The target was L-2-amino-thiazoline-4-carboxylic acid hydrolase from the Terrabacteria group, or possibly one domain of it. Its binding site combined an N-terminal helix bearing aromatic and basic side chains with neighbouring loops.

Target sequence: MAIFKFYQIYRSIKEELGEDMVLKLFPEYPTLPDKMSSQEQAKLGKLITDRMDELLDKETISRVRHKHCCNVPKEHIVKIKELKGRCSSIDEILTEYSDFLSPGHVKRHENSLTFSFGWGKCVCGMFRKLENYEPVSETWCECCNGHVIKIFNMICEKNTSSKIIETVACGGKDCIFEVNI

Starting minibinder, 67 residues: SLAELREFISRAYDALEEIRSAVMFSNSPEDKRIRAAAESIQDFLSRIERRLIERGRLERLRRRLGR

A model of the two together, with the target as the first chain:
């Protein structure tokens, strides 16, 4: 079971906001059972992120959820480095990276791009196999959004920003992000 | 100390996250087993963390009661 995700949420809150905010946002953590069903975990995830939406502003939410977000896969790091060594422009890198991503893709716009995983289902292990669950706040998916930022910071060699356009866990058909480059 | 144990748990957790990242999205049966094993260990580490939090709470309570 994916209960380990709650450890990262707990420590992100503690490290960024301190123990007082842990008591407000995630008091259940020390007494969580050793095993939880996927449905129970989805409900807890929704509860924690709804509390974050109620009590925190968007900048703070991003800081907390990005702190221990998913790492860029090694295969992608190797590919990006190879492209940066071979390609002569960011646009060329993005085109080649989009081909590498299948079924995902990158679509370039003037000052931004659209990134999609292209799975048609949630890439997060918690919701991937659930058929029915209440849609969660976008705050849960900020982990994936932070992951997207890591990718394009690496490609662009600068701090980028990203926003969630749509995610499956929030009730959408795919996970889609808009990155300002 | 409890703080040192929690720090070791944090380091171990992050190392397992790197293992999961190395095999992320692989369809190989071996890589799926590696990913599942890493996830299981991370679940166990979080269980230990929760027990350490409770031990620290009980120690603080004992001090407040005149120990």
């Amino acid at each position: 079971m994916a209960i380990f995700k709650f450890y990262q949420i707990y420590r992100s809150i503690k490290e960024e906001l301190g123990e007082d905010m842990v008591l407000k946002l995630f008091p259940e953590y020390p007494t969580l059972p050793d095993k939880m069903s996927s449905q129970e975990q989805a409900k807890l995830g929704k509860l924690i992120t709804d509390r974050m939406d109620e009590l925190l502003d968007k900048e703070t939410i991003s800081r907390v959820r990005h702190k221990h977000c998913c790492n860029v896969p090694k295969e992608h790091i190797v590919k990006i480095k190879e492209l940066k060594g071979r390609c002569s422009s960011i646009d060329e890198i993005l085109t080649e990276y989009s081909d590498f991503l299948s079924p995902g893709h990158v679509k370039r716009h003037e000052n931004s791009l659209t990134f999609s995983f292209g799975w048609g289902k949630c890439v997060c292990g918690m919701f991937r196999k659930l058929e029915n669950y209440e849609p969660v706040s976008e705050t849960w998916c900020e982990c994936c959004n932070g992951h997207v930022i890591k990718i394009f910071n690496m490609i662009c060699e600068k701090n980028t920003s990203s926003k969630i356009i749509e995610t499956v866990a929030c009730g959408g058909k795919d996970c889609i992000f808009e990155v300002n480059i | 100390s409890l703080a040192e144990l929690r720090e070791f748990i944090s380091r171990a957790y992050d190392a397992l996250e790197e293992i999961r990242s190395a095999v992320m999205f692989s369809n190989s049966p071996e890589d799926k087993r590696i990913r599942a094993a890493a996830e299981s260990i991370q679940d166990f580490l979080s269980r230990i963390e929760r027990r350490l939090i409770e031990r620290g709470r009980l120690e603080r309570l004992r001090r407040r009661l005149g120990r």

The binder's first helix lay against target F4, Y7, Q8, Y10 and R11 and reached toward the target loop around N71. Its second helix ran from target I3 and F4 to the loop spanning Y29 to D34. All structures and outcomes here came from computation, and no affinity was measured. Each variant was compared with its parent, the best design at that point.

## Variant 1: Y13L/R50E

Upon the changes Y13L/R50E, the complex was predicted to form far less readily. In the parent, Y13 in the first helix packed against target F4, Y7 and Q8. R50 in the second lay along target Y29, P30 and L32, hydrogen-bonded to the L32 backbone and formed a salt bridge with D34. The variant could not be placed reliably. Losing a ring and setting an acid near target D34 were both plausible causes.

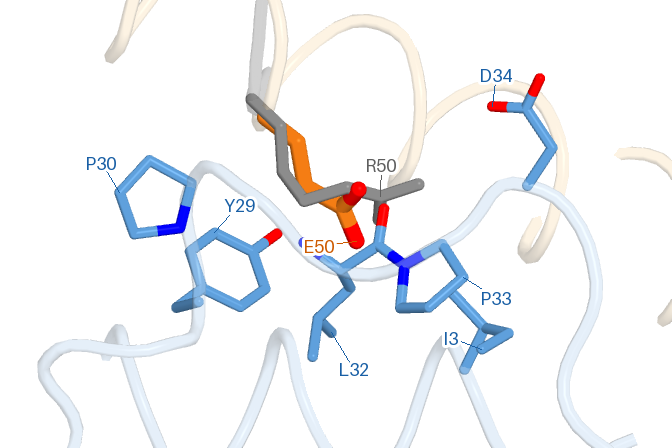
R50E beside target Y29, P30, L32 and D34, with the old side chain gray, the new one orange and target residues blue. Dashes in these pictures mark polar contacts in a single prediction; only those that persist from model to model count as bonds in the text.

## Variant 2: Y13F/E18Q

For Y13F/E18Q, predicted binding was on par with the parent's. F13 kept the packing against target F4, Y7 and Q8 but lacked the hydroxyl that had bonded to the F4 backbone. Also in the first helix, E18 had hydrogen-bonded to target N71, which Q18 only grazed. Both bonds seemed dispensable here, and the parent was retained.

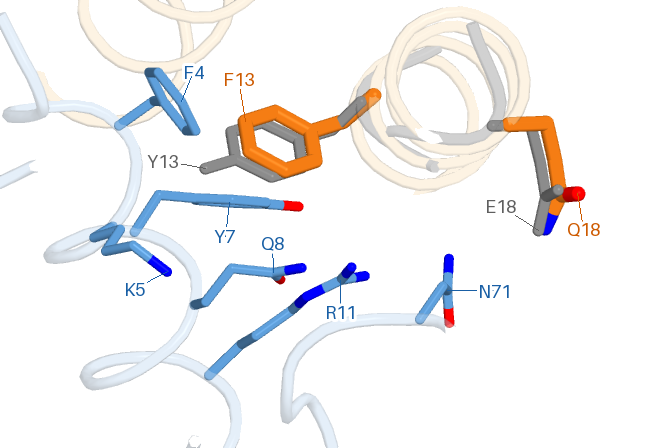
Y13F/E18Q with target F4, Y7, Q8 and N71.

## Variant 3: D14N

D14N rendered the binder less potent in the prediction. The first-helix salt bridge to target R11 became a hydrogen bond from a neutral amide, and binder D43 lost its bond to the target I3 backbone. Because aspartate and asparagine are nearly the same size, the result suggested that the charge mattered.

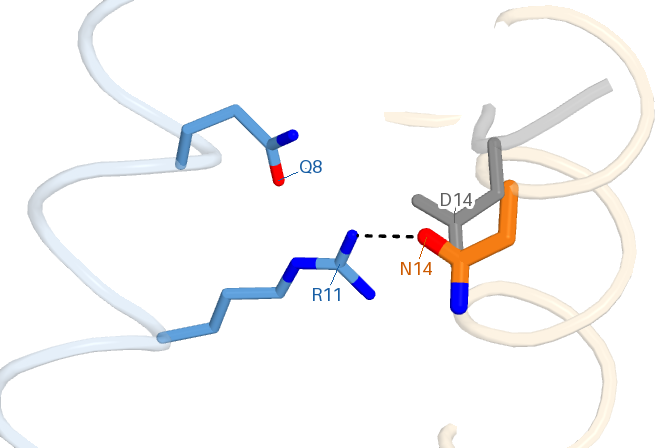
D14N with target Q8 and R11.

## Variant 4: R51H

In the R51H variant, modelled binding was preserved. R51 in the second helix had formed a salt bridge with target D34, whereas the shorter histidine made no lasting contact. Binder R50, which also paired with D34, may have made that bridge redundant, or a new hydrogen bond from binder S46 to target Y29 may have compensated. The change was not kept.

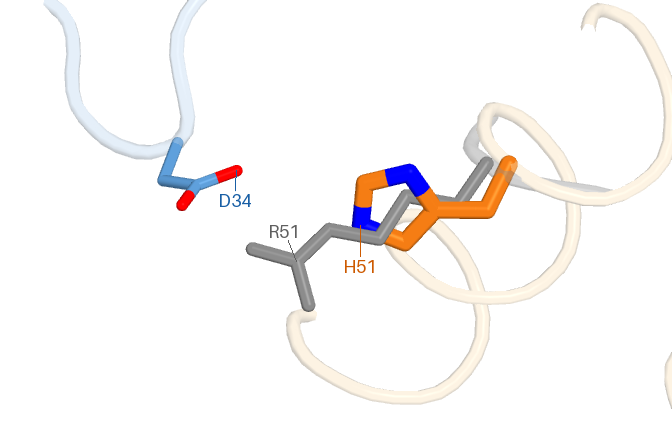
R51H with target D34.

## Variant 5: R20Y/R47E

R20Y/R47E was predicted to bind far more loosely than the parent. R20 in the first helix had rested against target F4, and R47 in the second against target D34. No dependable bound arrangement emerged. Repulsion between E47 and target D34 was possible, but could not be separated from the effect of a rigid ring at position 20.

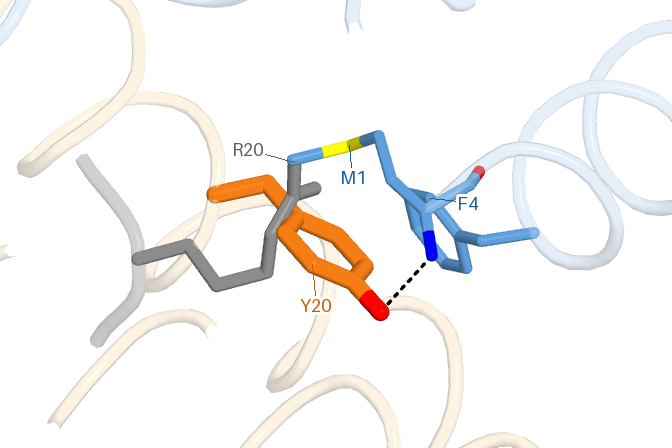
R20Y with target M1 and F4.

## Variant 6: E39D/S46N

With E39D/S46N, the computed complex formed much less readily. Both positions lay in the second helix, where E39 had packed against target F4 and S46 against target Y7. The variant's placement was too uncertain to yield contacts. The shorter aspartate may have fallen short of F4, or the larger asparagine may have crowded Y7.

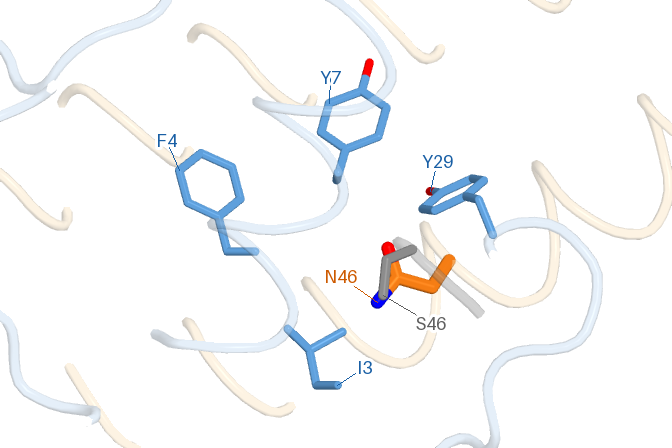
S46N with target I3, F4, Y7 and Y29.

## Variant 7: A22D

The A22D variant showed stronger predicted binding than the parent. A22, late in the first helix, had scarcely reached target K74. Aspartate packed against that lysine and hydrogen-bonded to its backbone, although binder M24 lost contact with target P73. A carboxylate accepts backbone hydrogen bonds as a methyl group cannot, which probably explained the gain. This variant became the parent.

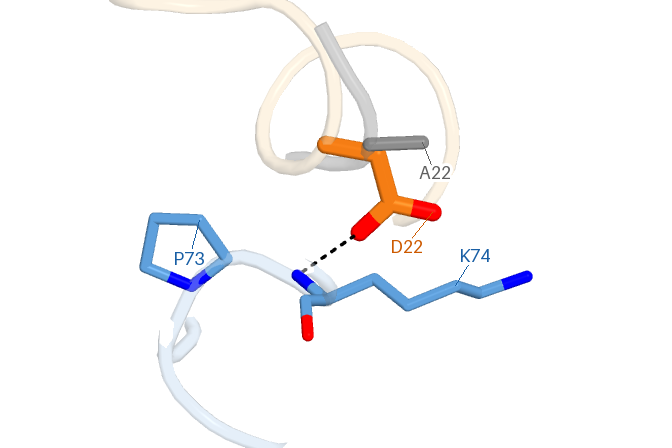
A22D with target P73 and K74.

## Variant 8: Y13F/E18Q

Made on the new parent, Y13F/E18Q rendered the binder more potent by prediction. F13 again kept the ring's packing without the hydroxyl's bond. E18 had only brushed target N71 in this parent, but Q18 packed against it and hydrogen-bonded to both N71 and the target V72 backbone. Binder S21 also met N71 and binder S10 bonded to target R11, while binder R35 came near the like-charged target R128.

The same pair had been neutral before A22D, so D22 may have positioned the helix where an amide, both donor and acceptor, could engage the loop. Both changes were carried forward.

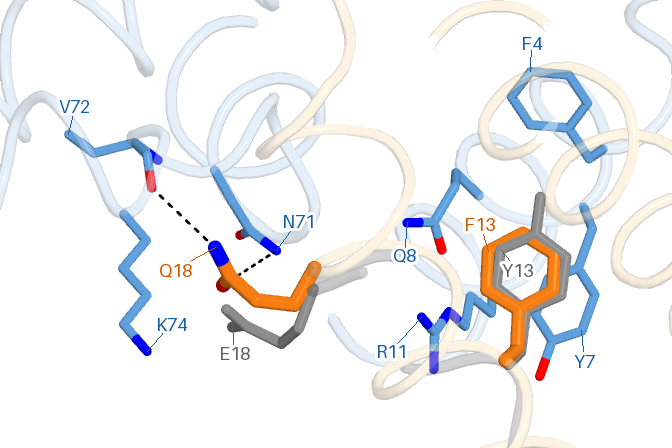
Y13F/E18Q with target F4, Y7, Q8, N71 and V72.

## Variant 9: F13V/E17D

In F13V/E17D, predicted binding was diminished. Valine reached target Y7 but not F4 or Q8. One helical turn along, E17 had been only marginally in contact, and D17 gained a hydrogen bond to target Q8. Binder S21 also bonded to the target N71 backbone. These additions may have failed to offset the lost packing, although neither change was tested alone.

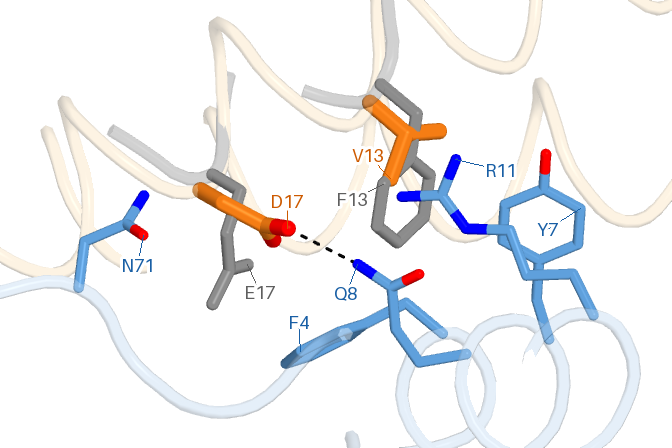
F13V/E17D with target F4, Y7, Q8 and N71.

## Variant 10: Q18N/R50K

Q18N/R50K was expected to bind much more loosely. The shorter N18 kept a hydrogen bond to target N71 but lost the packing there and the bond to the V72 backbone. K50 retained arginine's contacts, including the salt bridge to target D34, and added others with I3 and the P33 backbone. The contacts thus pointed toward position 18, but did not fully explain so large a decline.

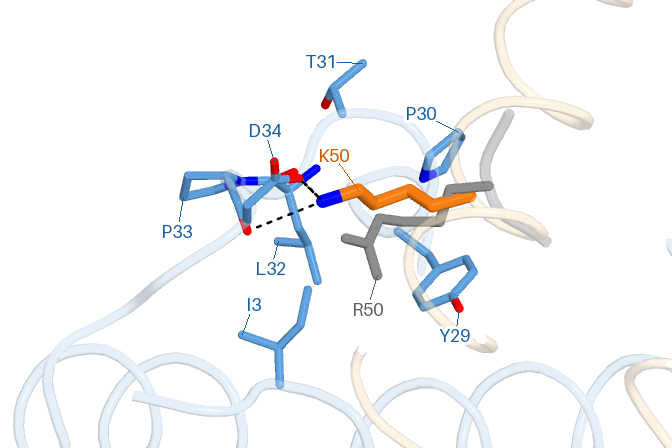
R50K with target I3, Y29, P30, L32, P33 and D34.

## Variant 11: F13I/R50I

Upon the changes F13I/R50I, the modelled complex formed far less readily. I13 touched only target Y7. I50 still packed against target Y29 and P30, but a hydrocarbon side chain could keep neither the L32 backbone bond nor the D34 salt bridge. Binder R47 also traded its bridge with D34 for a backbone hydrogen bond, and binder S46 left target Y7. The grip of both helices appeared to suffer.

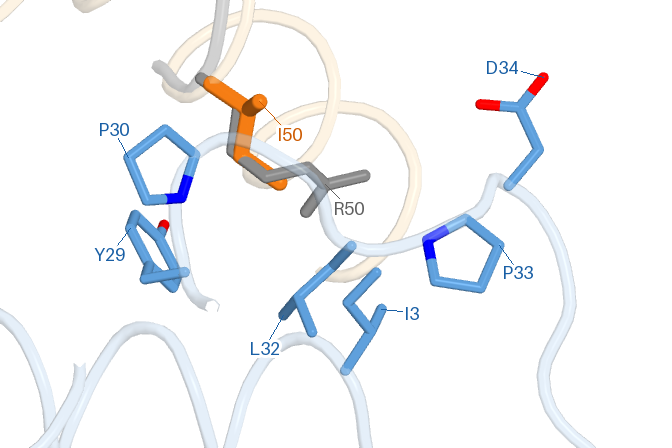
R50I with target Y29, P30, L32 and D34.

## Variant 12: Q42F/R50Y

For Q42F/R50Y, computed binding was far weaker than the parent's. In the second helix, Q42 had touched target F4, and F42 extended to Y7 and Q8. Y50 packed against target Y29 and P30 but lost the polar links to L32 and D34. The binder shifted, gaining contacts at target C70 and N71, while binder F13 left F4 and Q8 and binder R6 lost its bond to target Y10. The new ring at 42 may have competed with F13 for the same surface.

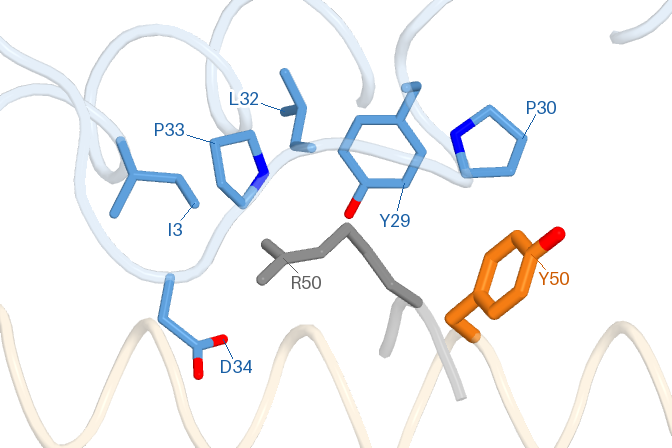
R50Y with target Y29, P30, L32 and D34.

## Variant 13: F13T/Q42L

F13T/Q42L left the binder neither more nor less potent in the prediction. T13 contacted only target Y7, while L42 packed against target F4 as glutamine had, and binder E17 joined it there. This extra cover on F4 may have compensated for the missing ring, which was evidently not indispensable. The parent was retained.

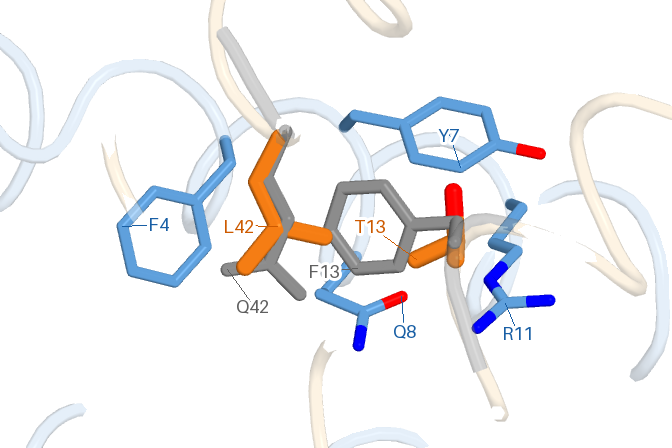
F13T/Q42L with target F4, Y7, Q8 and R11.

## Variant 14: E17K/R47L

With E17K/R47L, modelled binding was diminished. Unlike the lightly engaged E17, K17 bonded to the backbones of target H68 and C69 and packed against C70, but it also approached the like-charged target K150. L47 touched target D34 without the salt bridge R47 made in this parent, and binder Q18 lost its bond to target V72. Any of these costs could have outweighed the new contacts.

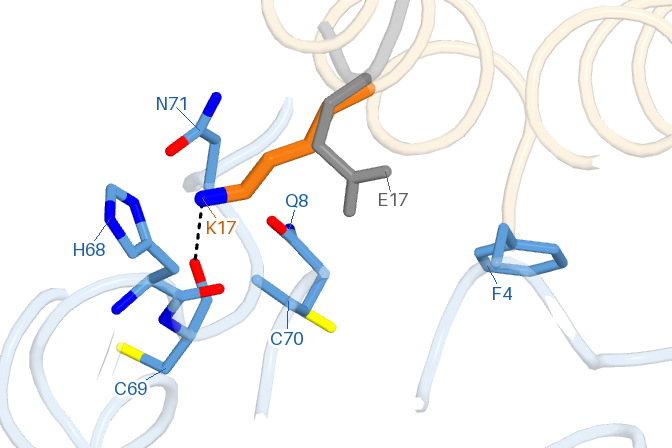
E17K with target H68, C69, C70 and N71.

## Variant 15: N27K

N27K was predicted to be essentially indistinguishable from the parent. The position lay in the loop after the binder's first helix, and neither side chain made a persistent target contact. The added charge apparently had no partner, and the change was not kept.

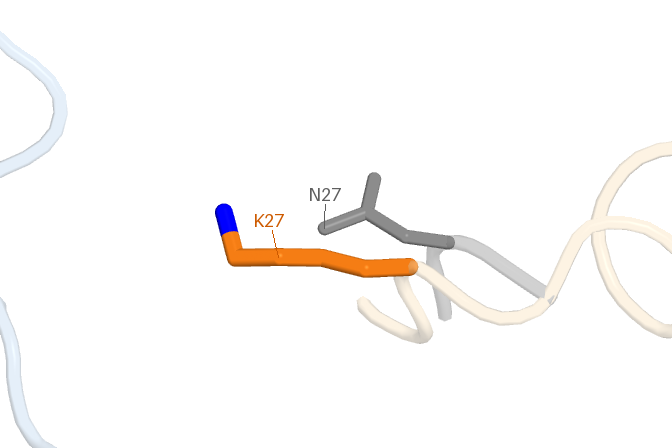
N27K, with no target residue close enough to be drawn.

## Variant 16: S10A/E49D

Upon the changes S10A/E49D, the complex was predicted to form more readily. In the first helix, A10 gave up serine's hydrogen bond to target R11 and only grazed Y7 and R11. In the second, D49 kept the packing against target Y7 and added a hydrogen bond to Y29. The shorter acid may have been better placed for that tyrosine, and alanine may have steadied its helix. The pair was carried forward, with the credit unresolved.

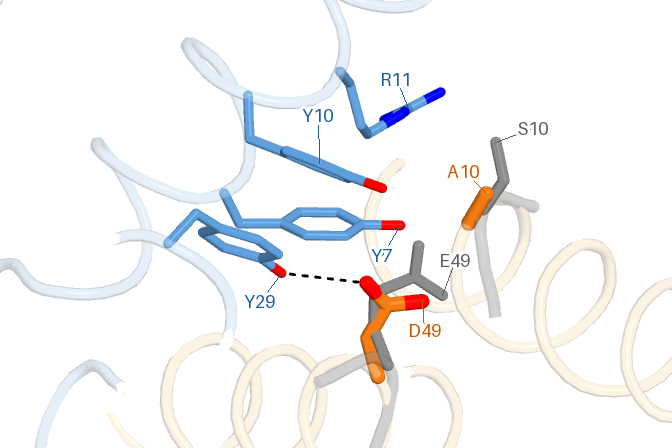
S10A/E49D with target Y7, Y10, R11 and Y29.

## Variant 17: F13A

The F13A variant had weaker predicted binding than the parent. Alanine touched target F4 but no longer Y7 or Q8, and binder R20 and E39 also lost their packing against F4. Made alone, this change suggested that the ring both filled the surface and helped seat its neighbours. The parent was retained.

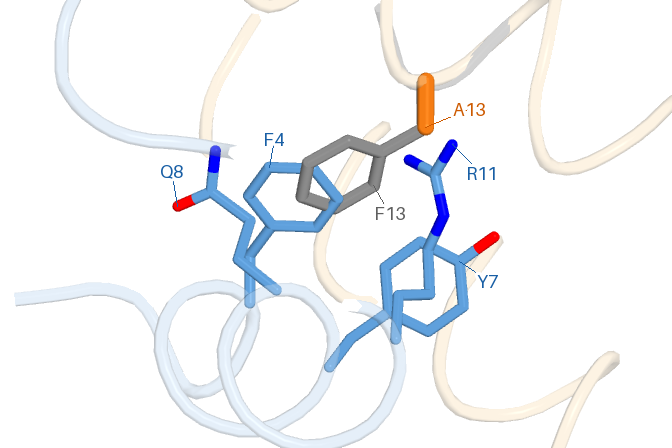
F13A with target F4, Y7, Q8 and R11.

## The final design

The best design was variant 16, which carried S10A/Y13F/E18Q/A22D/E49D. It was predicted to bind far better than the starting design, with a confidently modelled interface.

Final sequence: SLAELREFIARAFDALEQIRSDVMFSNSPEDKRIRAAAESIQDFLSRIDRRLIERGRLERLRRRLGR

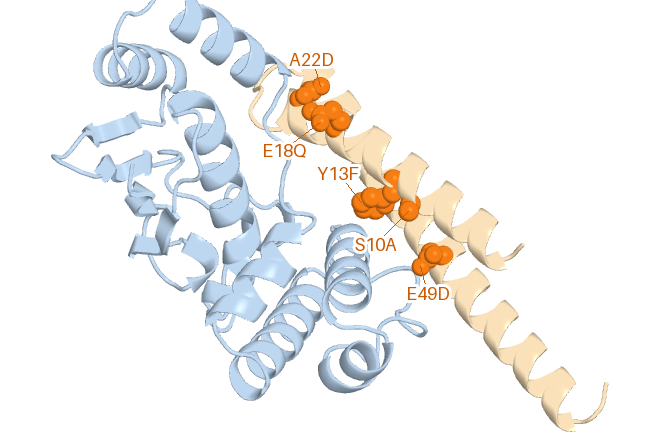
The whole final complex, with the target pale blue, the binder pale orange and the side chains that differ from the start as orange spheres.

## What the predictions favored

On the target's N-terminal helix, the predictions favored an aromatic ring at binder position 13 across F4, Y7 and Q8, and an acid at 14 facing R11. A smaller residue at 13 held level only as threonine paired with Q42L. Binder R20, E39, Q42 and D43 surrounded target F4, and the small S46 sat against target Y7.

At the target loop from N71 to K74, they favored polar side chains able to reach the backbone: aspartate at binder position 22 and, in its presence, glutamine at 18, which arrived together with F13. Binder F25 packed against target P73 and W119 and was never varied.

At the target loop from Y29 to D34, they favored arginine at binder position 50, combining packing, a backbone bond and a salt bridge. Every replacement of R50 or R47 fared worse, though always alongside a second change. Aspartate at 49, bonded to target Y29, was favored together with alanine at 10, while binder positions 27 and 51 tolerated the changes tried.

The predictions argued against neutralizing binder D14 or trimming F13 to alanine and, less directly, against shortening Q18 or placing acids near target D34. Additional contacts did not ensure better predicted binding when established ones were lost.